An antibody Fv against a KOW domain-containing protein

A glutamate projected from a strand of the target, a KOW domain-containing protein from Gammaproteobacteria, with hydrophobic side chains on one side and an aspartate-bearing loop on the other. All structures and outcomes here were computed, and none was measured at the bench.

Target sequence: MEKEFYEGNRSKTMPFVINDTVEITFGPAEGKLAVVISIDPNELSMSYLVEQGDGSGDLVIEAKHLKLI

Starting Fv: VH: QVQLVQSGAEVKKPGSSVKVSCKASGYSLNNFYINWVRQAPGQGLEWIGQILLGDGKTNYNAKFQGRVTITVDKSTTTAYMELSSLRSEDTAVYFCAGNRASKLLAFLSYWGQGTTVTVSS VL: DIQMTQSPSSLSASVGDRVTITCKASQDIGKLLAWYQQKPGKAPKFLIYYATYLQWGVPDRFSGSGSGTDFTLTISSLQPEDFATYFCQQYDSLPFTFGQGTKLEIK

Predicted starting complex, target first:
Amino acid sequence: MEKEFYEGNRSKTMPFVINDTVEITFGPAEGKLAVVISIDPNELSMSYLVEQGDGSGDLVIEAKHLKLI
Amino acid sequence: QVQLVQSGAEVKKPGSSVKVSCKASGYSLNNFYINWVRQAPGQGLEWIGQILLGDGKTNYNAKFQGRVTITVDKSTTTAYMELSSLRSEDTAVYFCAGNRASKLLAFLSYWGQGTTVTVSS
Amino acid sequence: DIQMTQSPSSLSASVGDRVTITCKASQDIGKLLAWYQQKPGKAPKFLIYYATYLQWGVPDRFSGSGSGTDFTLTISSLQPEDFATYFCQQYDSLPFTFGQGTKLEIK
Repeated sequence: MEKEFYEGNRSKTMPFVINDTVEITFGPAEGKLAVVISIDPNELSMSYLVEQGDGSGDLVIEAKHLKLI
Repeated sequence: QVQLVQSGAEVKKPGSSVKVSCKASGYSLNNFYINWVRQAPGQGLEWIGQILLGDGKTNYNAKFQGRVTITVDKSTTTAYMELSSLRSEDTAVYFCAGNRASKLLAFLSYWGQGTTVTVSS
Repeated sequence: DIQMTQSPSSLSASVGDRVTITCKASQDIGKLLAWYQQKPGKAPKFLIYYATYLQWGVPDRFSGSGSGTDFTLTISSLQPEDFATYFCQQYDSLPFTFGQGTKLEIK
């Protein structure tokens, strides 16, 4: 689970991996660029911690609301 | 979210070495670069090199290769830059600055407060 | 190494003026350019990344434009807190390189 993410191994259950550049596609941060920095520290499935490129903070976002750039 | 705190000012003699520290705090730092950038008095910014905190891999500006060594202590999340064979023209403020290893977002988004190094006889 | 040529080197302006600073890369860097503001005795602070995106909290009087080799930072109505030195930086390839800076002074 964590190993797959940190090794950069994409799958159906791990659509995003460490250091992916993403666009946020829903919510107040829609349209912002971010870096995927972790799997969700509090959730087990299909959510990621992203660091927003503009320095406004980290967000936990569901995979369906992220687009790989 | 990431904060960088540097060691204090140094006064050095020509021919000696200086070692500056940069302690990083924050989340998920294994894939975080610490860069070293210096600024001589009244001058612009000059990139020295970088280290990836997670694996200790380095890249150096060729201008400094042979005189600079960048290391990391993973237990304290602290990067070090050691510059040897100091000359008066090495007098500068030395900044550490951080970036994520990201495709489009690799600019220097985090900065330490700077460390003044004065080289004089 | 990619050379970054910034102009002007210094500029005197009044509060309320429109200011334009340019940065030219020696080769195509796409949009992999950042702008920094630096005040005396302080570390640089990023303002703009990916040529056009503002840091959170940066007033919308700041804007960035350009791609390829030619880039512009614009301040639409200068405020007292904007007097500083501005640097561009390419992050397309190592070594990272900076423009020589533009010192913006009060007239």

Numbering is sequential along each chain. In the starting model, VH Arg100 formed a salt bridge with that glutamate, target Glu51, while VH Leu105 covered the hydrophobic patch and VL met the loop around target Asp54.

The first step changed VH asparagine 99 to histidine, alanine 101 to lysine and lysine 103 to arginine, and predicted binding improved. In CDR-H3, Lys101 rested against target Asn19, which alanine had only grazed, while His99 made no lasting contact. Arg103 gave up the lysine's hydrogen bonds to target Thr21 and Ile69, and some packing elsewhere was lost. Added positive charge may have suited this acidic target, but no single replacement could be credited. All three were carried forward.

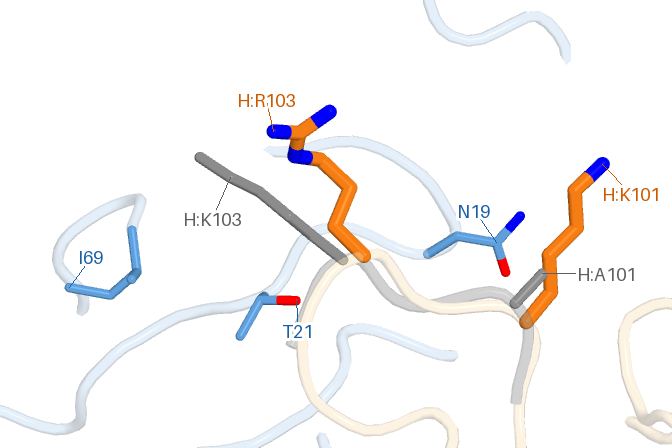
VH lysine 103 to arginine and alanine 101 to lysine, with old side chains gray, new ones orange, and target Asn19, Thr21 and Ile69 blue. Throughout, dashed lines are the polar contacts of just the one model drawn; some don't hold up in repeat predictions, and the text doesn't count them.

Replacing VL serine 93 with aspartate had a neutral effect on predicted binding. Neither side chain at this CDR-L3 position engaged the target, and the running best stood.

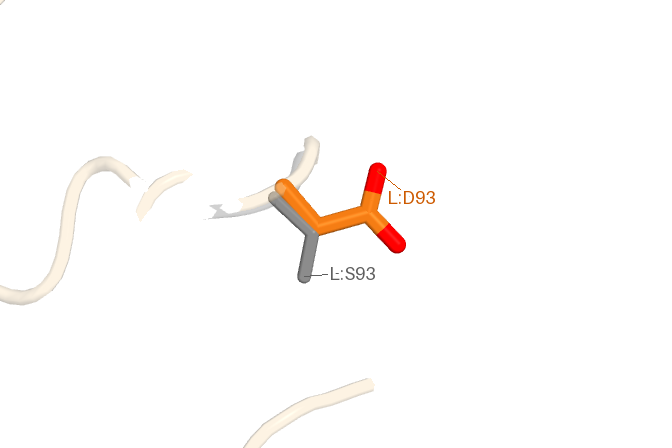
VL serine 93 to aspartate, with no target residue near enough to draw.

With VH leucine 104 to tyrosine, leucine 105 to phenylalanine and phenylalanine 107 to tyrosine, the predicted hold loosened greatly. Leu104 had lain against target Thr21 and Ile69, and Leu105 against Thr21, Leu33, Ala34 and Val35, while Phe107 only brushed Gly53. The variant could not be placed reliably, perhaps because rigid rings fitted poorly where leucines had sat.

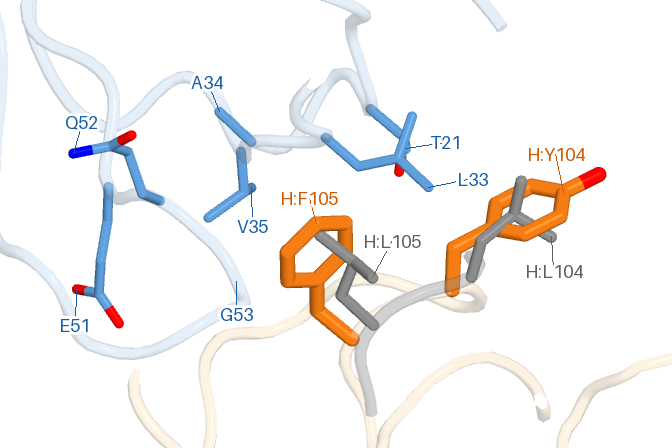
VH leucine 105 to phenylalanine and leucine 104 to tyrosine, with target Thr21, Leu33, Ala34, Val35 and Glu51 to Gly53.

VH serine 28 to threonine, VL glutamine 55 to asparagine and VL phenylalanine 96 to tryptophan were predicted to be far worse than the running best. Ser28 in CDR-H1 had hydrogen-bonded to the backbone of target Ile37, whereas the VL positions made little or no contact. Threonine retains a hydroxyl, so the old contacts did not explain why no convincing complex emerged.

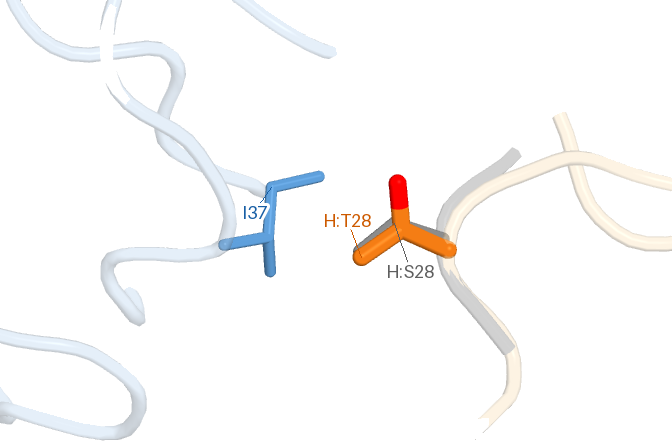
VH serine 28 to threonine, with target Ile37.

The predicted effect of VH tyrosine 27 to asparagine and serine 102 to glutamate was strongly negative. Tyr27 had covered target Ser38 and Leu49, and Ser102 had hydrogen-bonded to Thr21 beside Val35. Losing the ring or crowding an acid into the serine's place could each have left the binding mode unresolved.

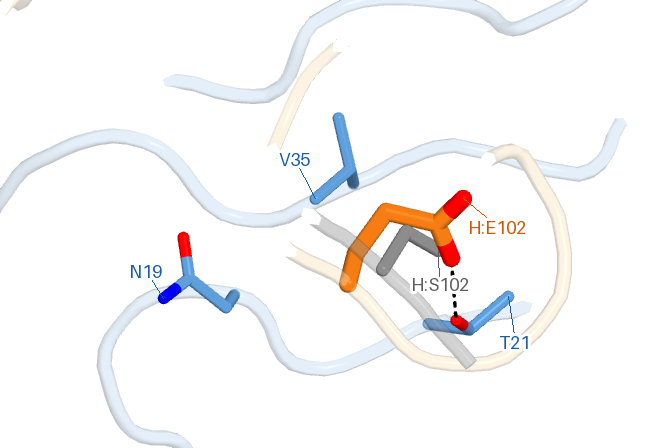
VH serine 102 to glutamate, with target Asn19, Thr21 and Val35.

With VL aspartate 92 to lysine and serine 93 to aspartate, the modelled hold tightened. Neither position made steady contact before or after. Since Asp93 alone had been neutral, the gain probably came from Lys92 or the pairing, possibly through longer-range electrostatics. Both joined the running best.

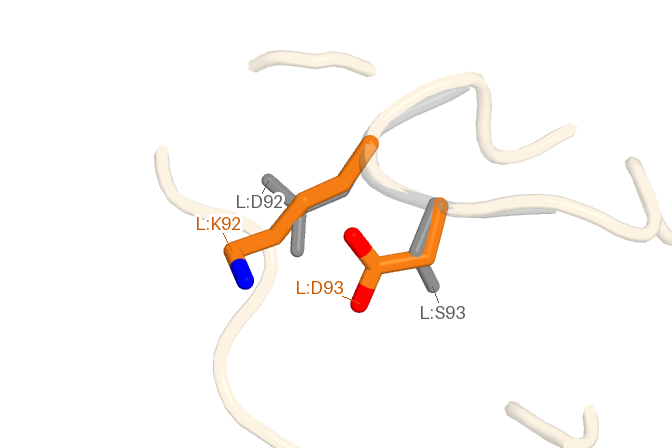
VL aspartate 92 to lysine and serine 93 to aspartate, with no target residue near enough to draw.

VH tyrosine 110 to tryptophan with VL leucine 54 to lysine gave worse predicted binding than the running best. Tyr110 had packed against and hydrogen-bonded to target Glu51, which tryptophan scarcely reached. VL position 54 stayed marginal to target Asp54, and VH Gln1 gained a hydrogen bond to the backbone of target Gly55. Losing the tyrosine hydroxyl seemed the likelier cause.

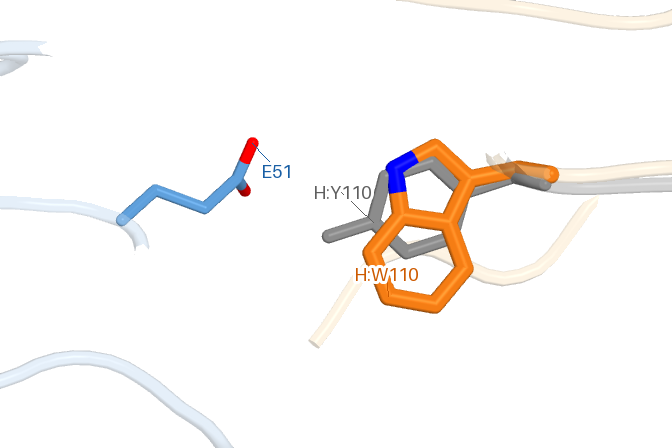
VH tyrosine 110 to tryptophan, with target Glu51.

VL tyrosine 50 to threonine had a negative effect on computed binding. The CDR-L2 ring had rested on target Leu33, and the shorter threonine hardly touched it. This lone replacement suggested that covering that leucine mattered.

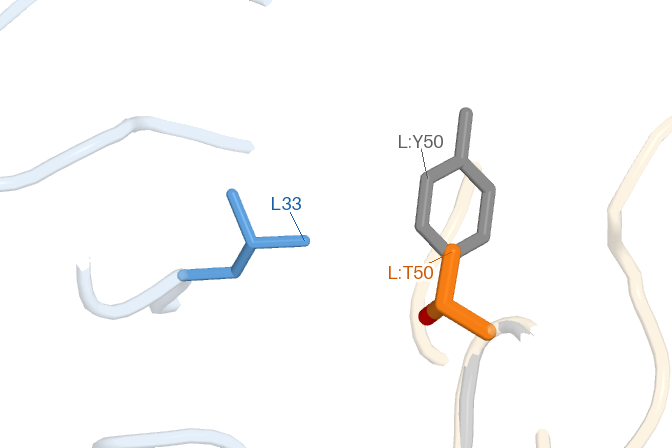
VL tyrosine 50 to threonine, with target Leu33.

With VH tyrosine 27 to isoleucine and VL tyrosine 49 to methionine, the expected hold weakened sharply. Tyr49, a framework residue, had lain along target Gly53 and Asp54 and hydrogen-bonded to the latter's backbone, which methionine's side chain could not readily reproduce. The ring over target Ser38 and Leu49 went too, and the model found no trustworthy arrangement.

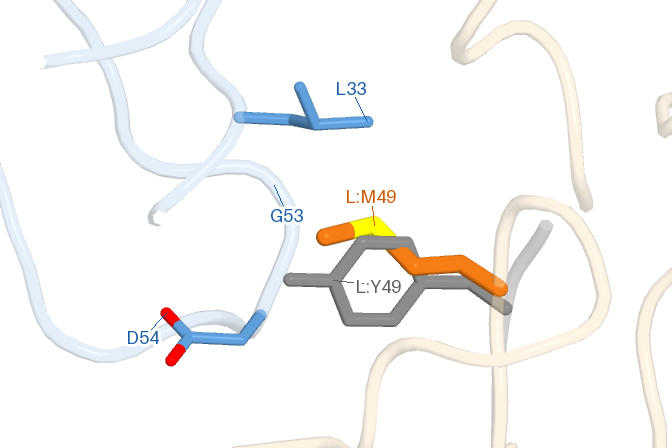
VL tyrosine 49 to methionine, with target Leu33, Gly53 and Asp54.

VH asparagine 31 to arginine, arginine 100 to tyrosine and leucine 105 to tyrosine were predicted to fall far below the running best. Asn31 had hydrogen-bonded to target Asn19, and Arg100 had stretched across Val35 and Ile37 to Glu51. Tyrosine could not supply that salt bridge, and position 105 again carried a ring. Placement was too uncertain to read new contacts.

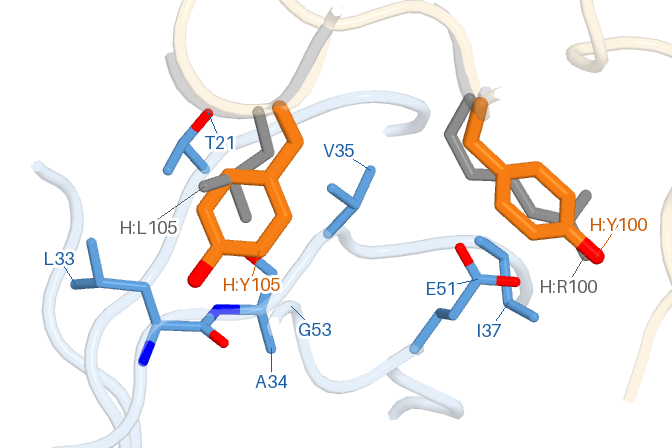
VH leucine 105 to tyrosine and arginine 100 to tyrosine, overlaid on the earlier pose, with target Thr21, Leu33, Ala34, Val35, Ile37, Glu51 and Gly53.

The computed effect of VH leucine 104 to isoleucine and leucine 105 to lysine was severely negative. No dependable complex resulted. Putting a charge on the patch around target Leu33 and Val35 was plausibly costly, though isoleucine's branching may also have disturbed the loop.

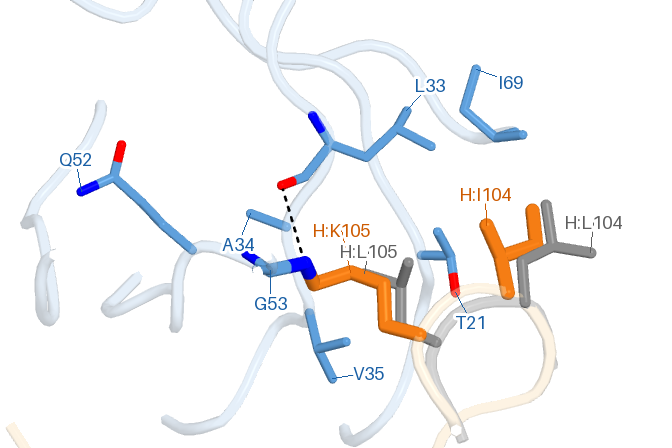
VH leucine 105 to lysine and leucine 104 to isoleucine, with target Thr21, Leu33, Ala34, Val35, Gln52, Gly53 and Ile69.

With VH asparagine 31 to glycine, leucine 105 to glutamate and tyrosine 110 to phenylalanine, the predicted hold slackened drastically. These removed the groups that bonded to target Asn19 and from Tyr110 to Glu51, and offered an acid to the hydrophobic patch. Any of them might have accounted for the unsettled model.

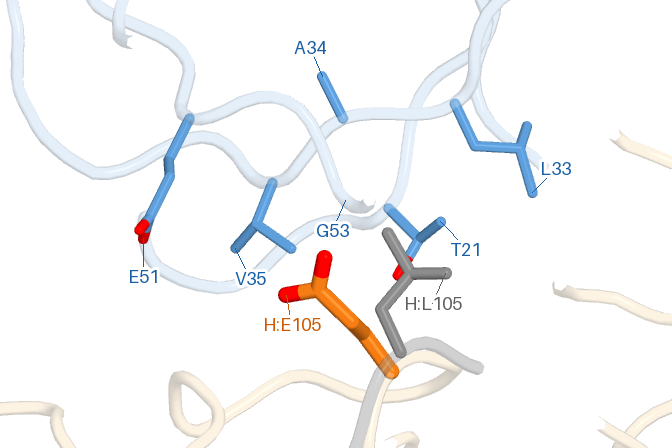
VH leucine 105 to glutamate, with target Thr21, Leu33, Ala34, Val35, Glu51 and Gly53.

VH asparagine 31 to threonine, VH arginine 100 to leucine and VL glutamine 55 to lysine were modelled as much worse than the running best. The Fv found no clear seat. Leucine could match arginine's nonpolar stem but not its charge, making the salt bridge to target Glu51 a leading suspect.

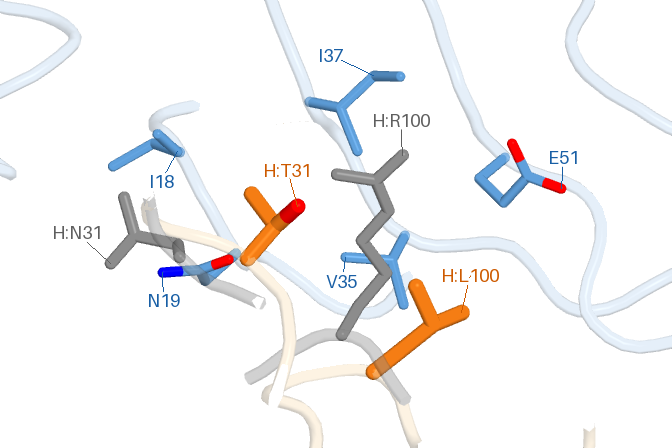
VH arginine 100 to leucine and asparagine 31 to threonine, with target Ile18, Asn19, Val35, Ile37 and Glu51.

VH asparagine 31 to serine with serine 102 to valine had a large negative effect on predicted binding. The complex was again ill defined. Serine may have been too short to reach target Asn19, and valine lacked a hydroxyl for Thr21.

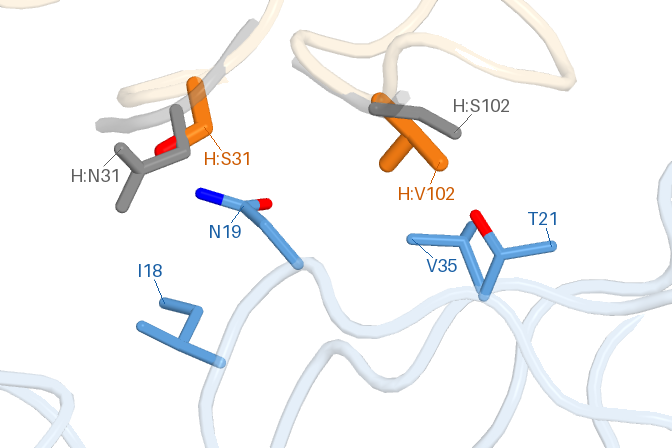
VH serine 102 to valine and asparagine 31 to serine, with target Ile18, Asn19, Thr21 and Val35.

With VL glutamine 55 to arginine, the predicted hold tightened. Like glutamine, this CDR-L2 arginine only skirted target Asp54, so no new contact explained the gain. Attraction to the acidic loop was plausible, since the earlier lysine here had been confounded by the loss of VH Arg100. The replacement was kept.

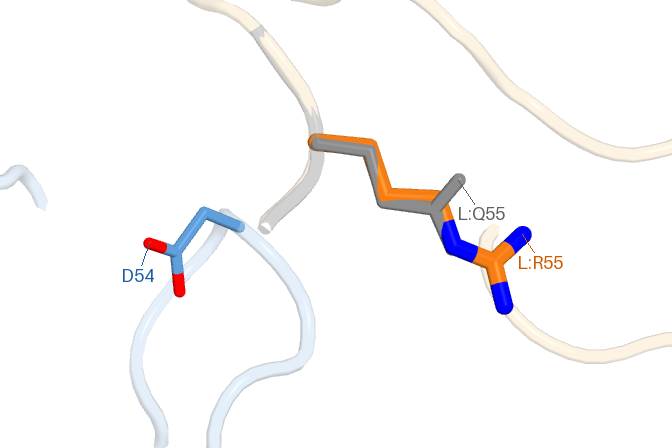
VL glutamine 55 to arginine, with target Asp54.

That design was the overall best, with a confidently modelled interface and predicted binding far better than the start. It carried VH His99, Lys101 and Arg103, and VL Arg55, Lys92 and Asp93. In this model, VH Arg103 hydrogen-bonded to the backbone of target Ile69.

Final Fv: VH: QVQLVQSGAEVKKPGSSVKVSCKASGYSLNNFYINWVRQAPGQGLEWIGQILLGDGKTNYNAKFQGRVTITVDKSTTTAYMELSSLRSEDTAVYFCAGHRKSRLLAFLSYWGQGTTVTVSS VL: DIQMTQSPSSLSASVGDRVTITCKASQDIGKLLAWYQQKPGKAPKFLIYYATYLRWGVPDRFSGSGSGTDFTLTISSLQPEDFATYFCQQYKDLPFTFGQGTKLEIK

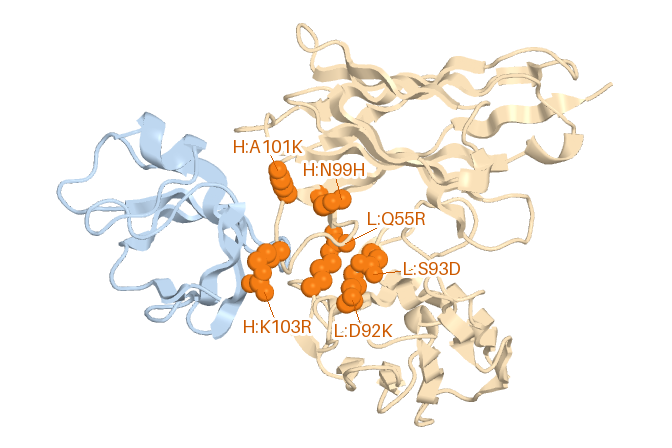
The final complex, with target pale blue, binder pale orange and side chains differing from the start as orange spheres.

For this target, the predictions favored arginine at VH 100 and tyrosine at VH 110 to meet Glu51, and leucines at VH 104 and 105 over the surface from Ile69 and Thr21 to Leu33 and Val35. They favored tyrosines at VH 27, VL 49 and VL 50, against target Leu49, the Asp54 loop and Leu33 respectively. Small polar residues, VH Ser28, Asn31 and Ser102, suited the target's Ile37 backbone, Asn19 and Thr21. Positive charge at the rim tended to help, though not in every combination. The predictions argued against rings or charges at VH 105 and against removing these hydrogen-bonding groups, but most such preferences rested on grouped replacements, and only VL Tyr50 and Arg55 were shown to matter on their own.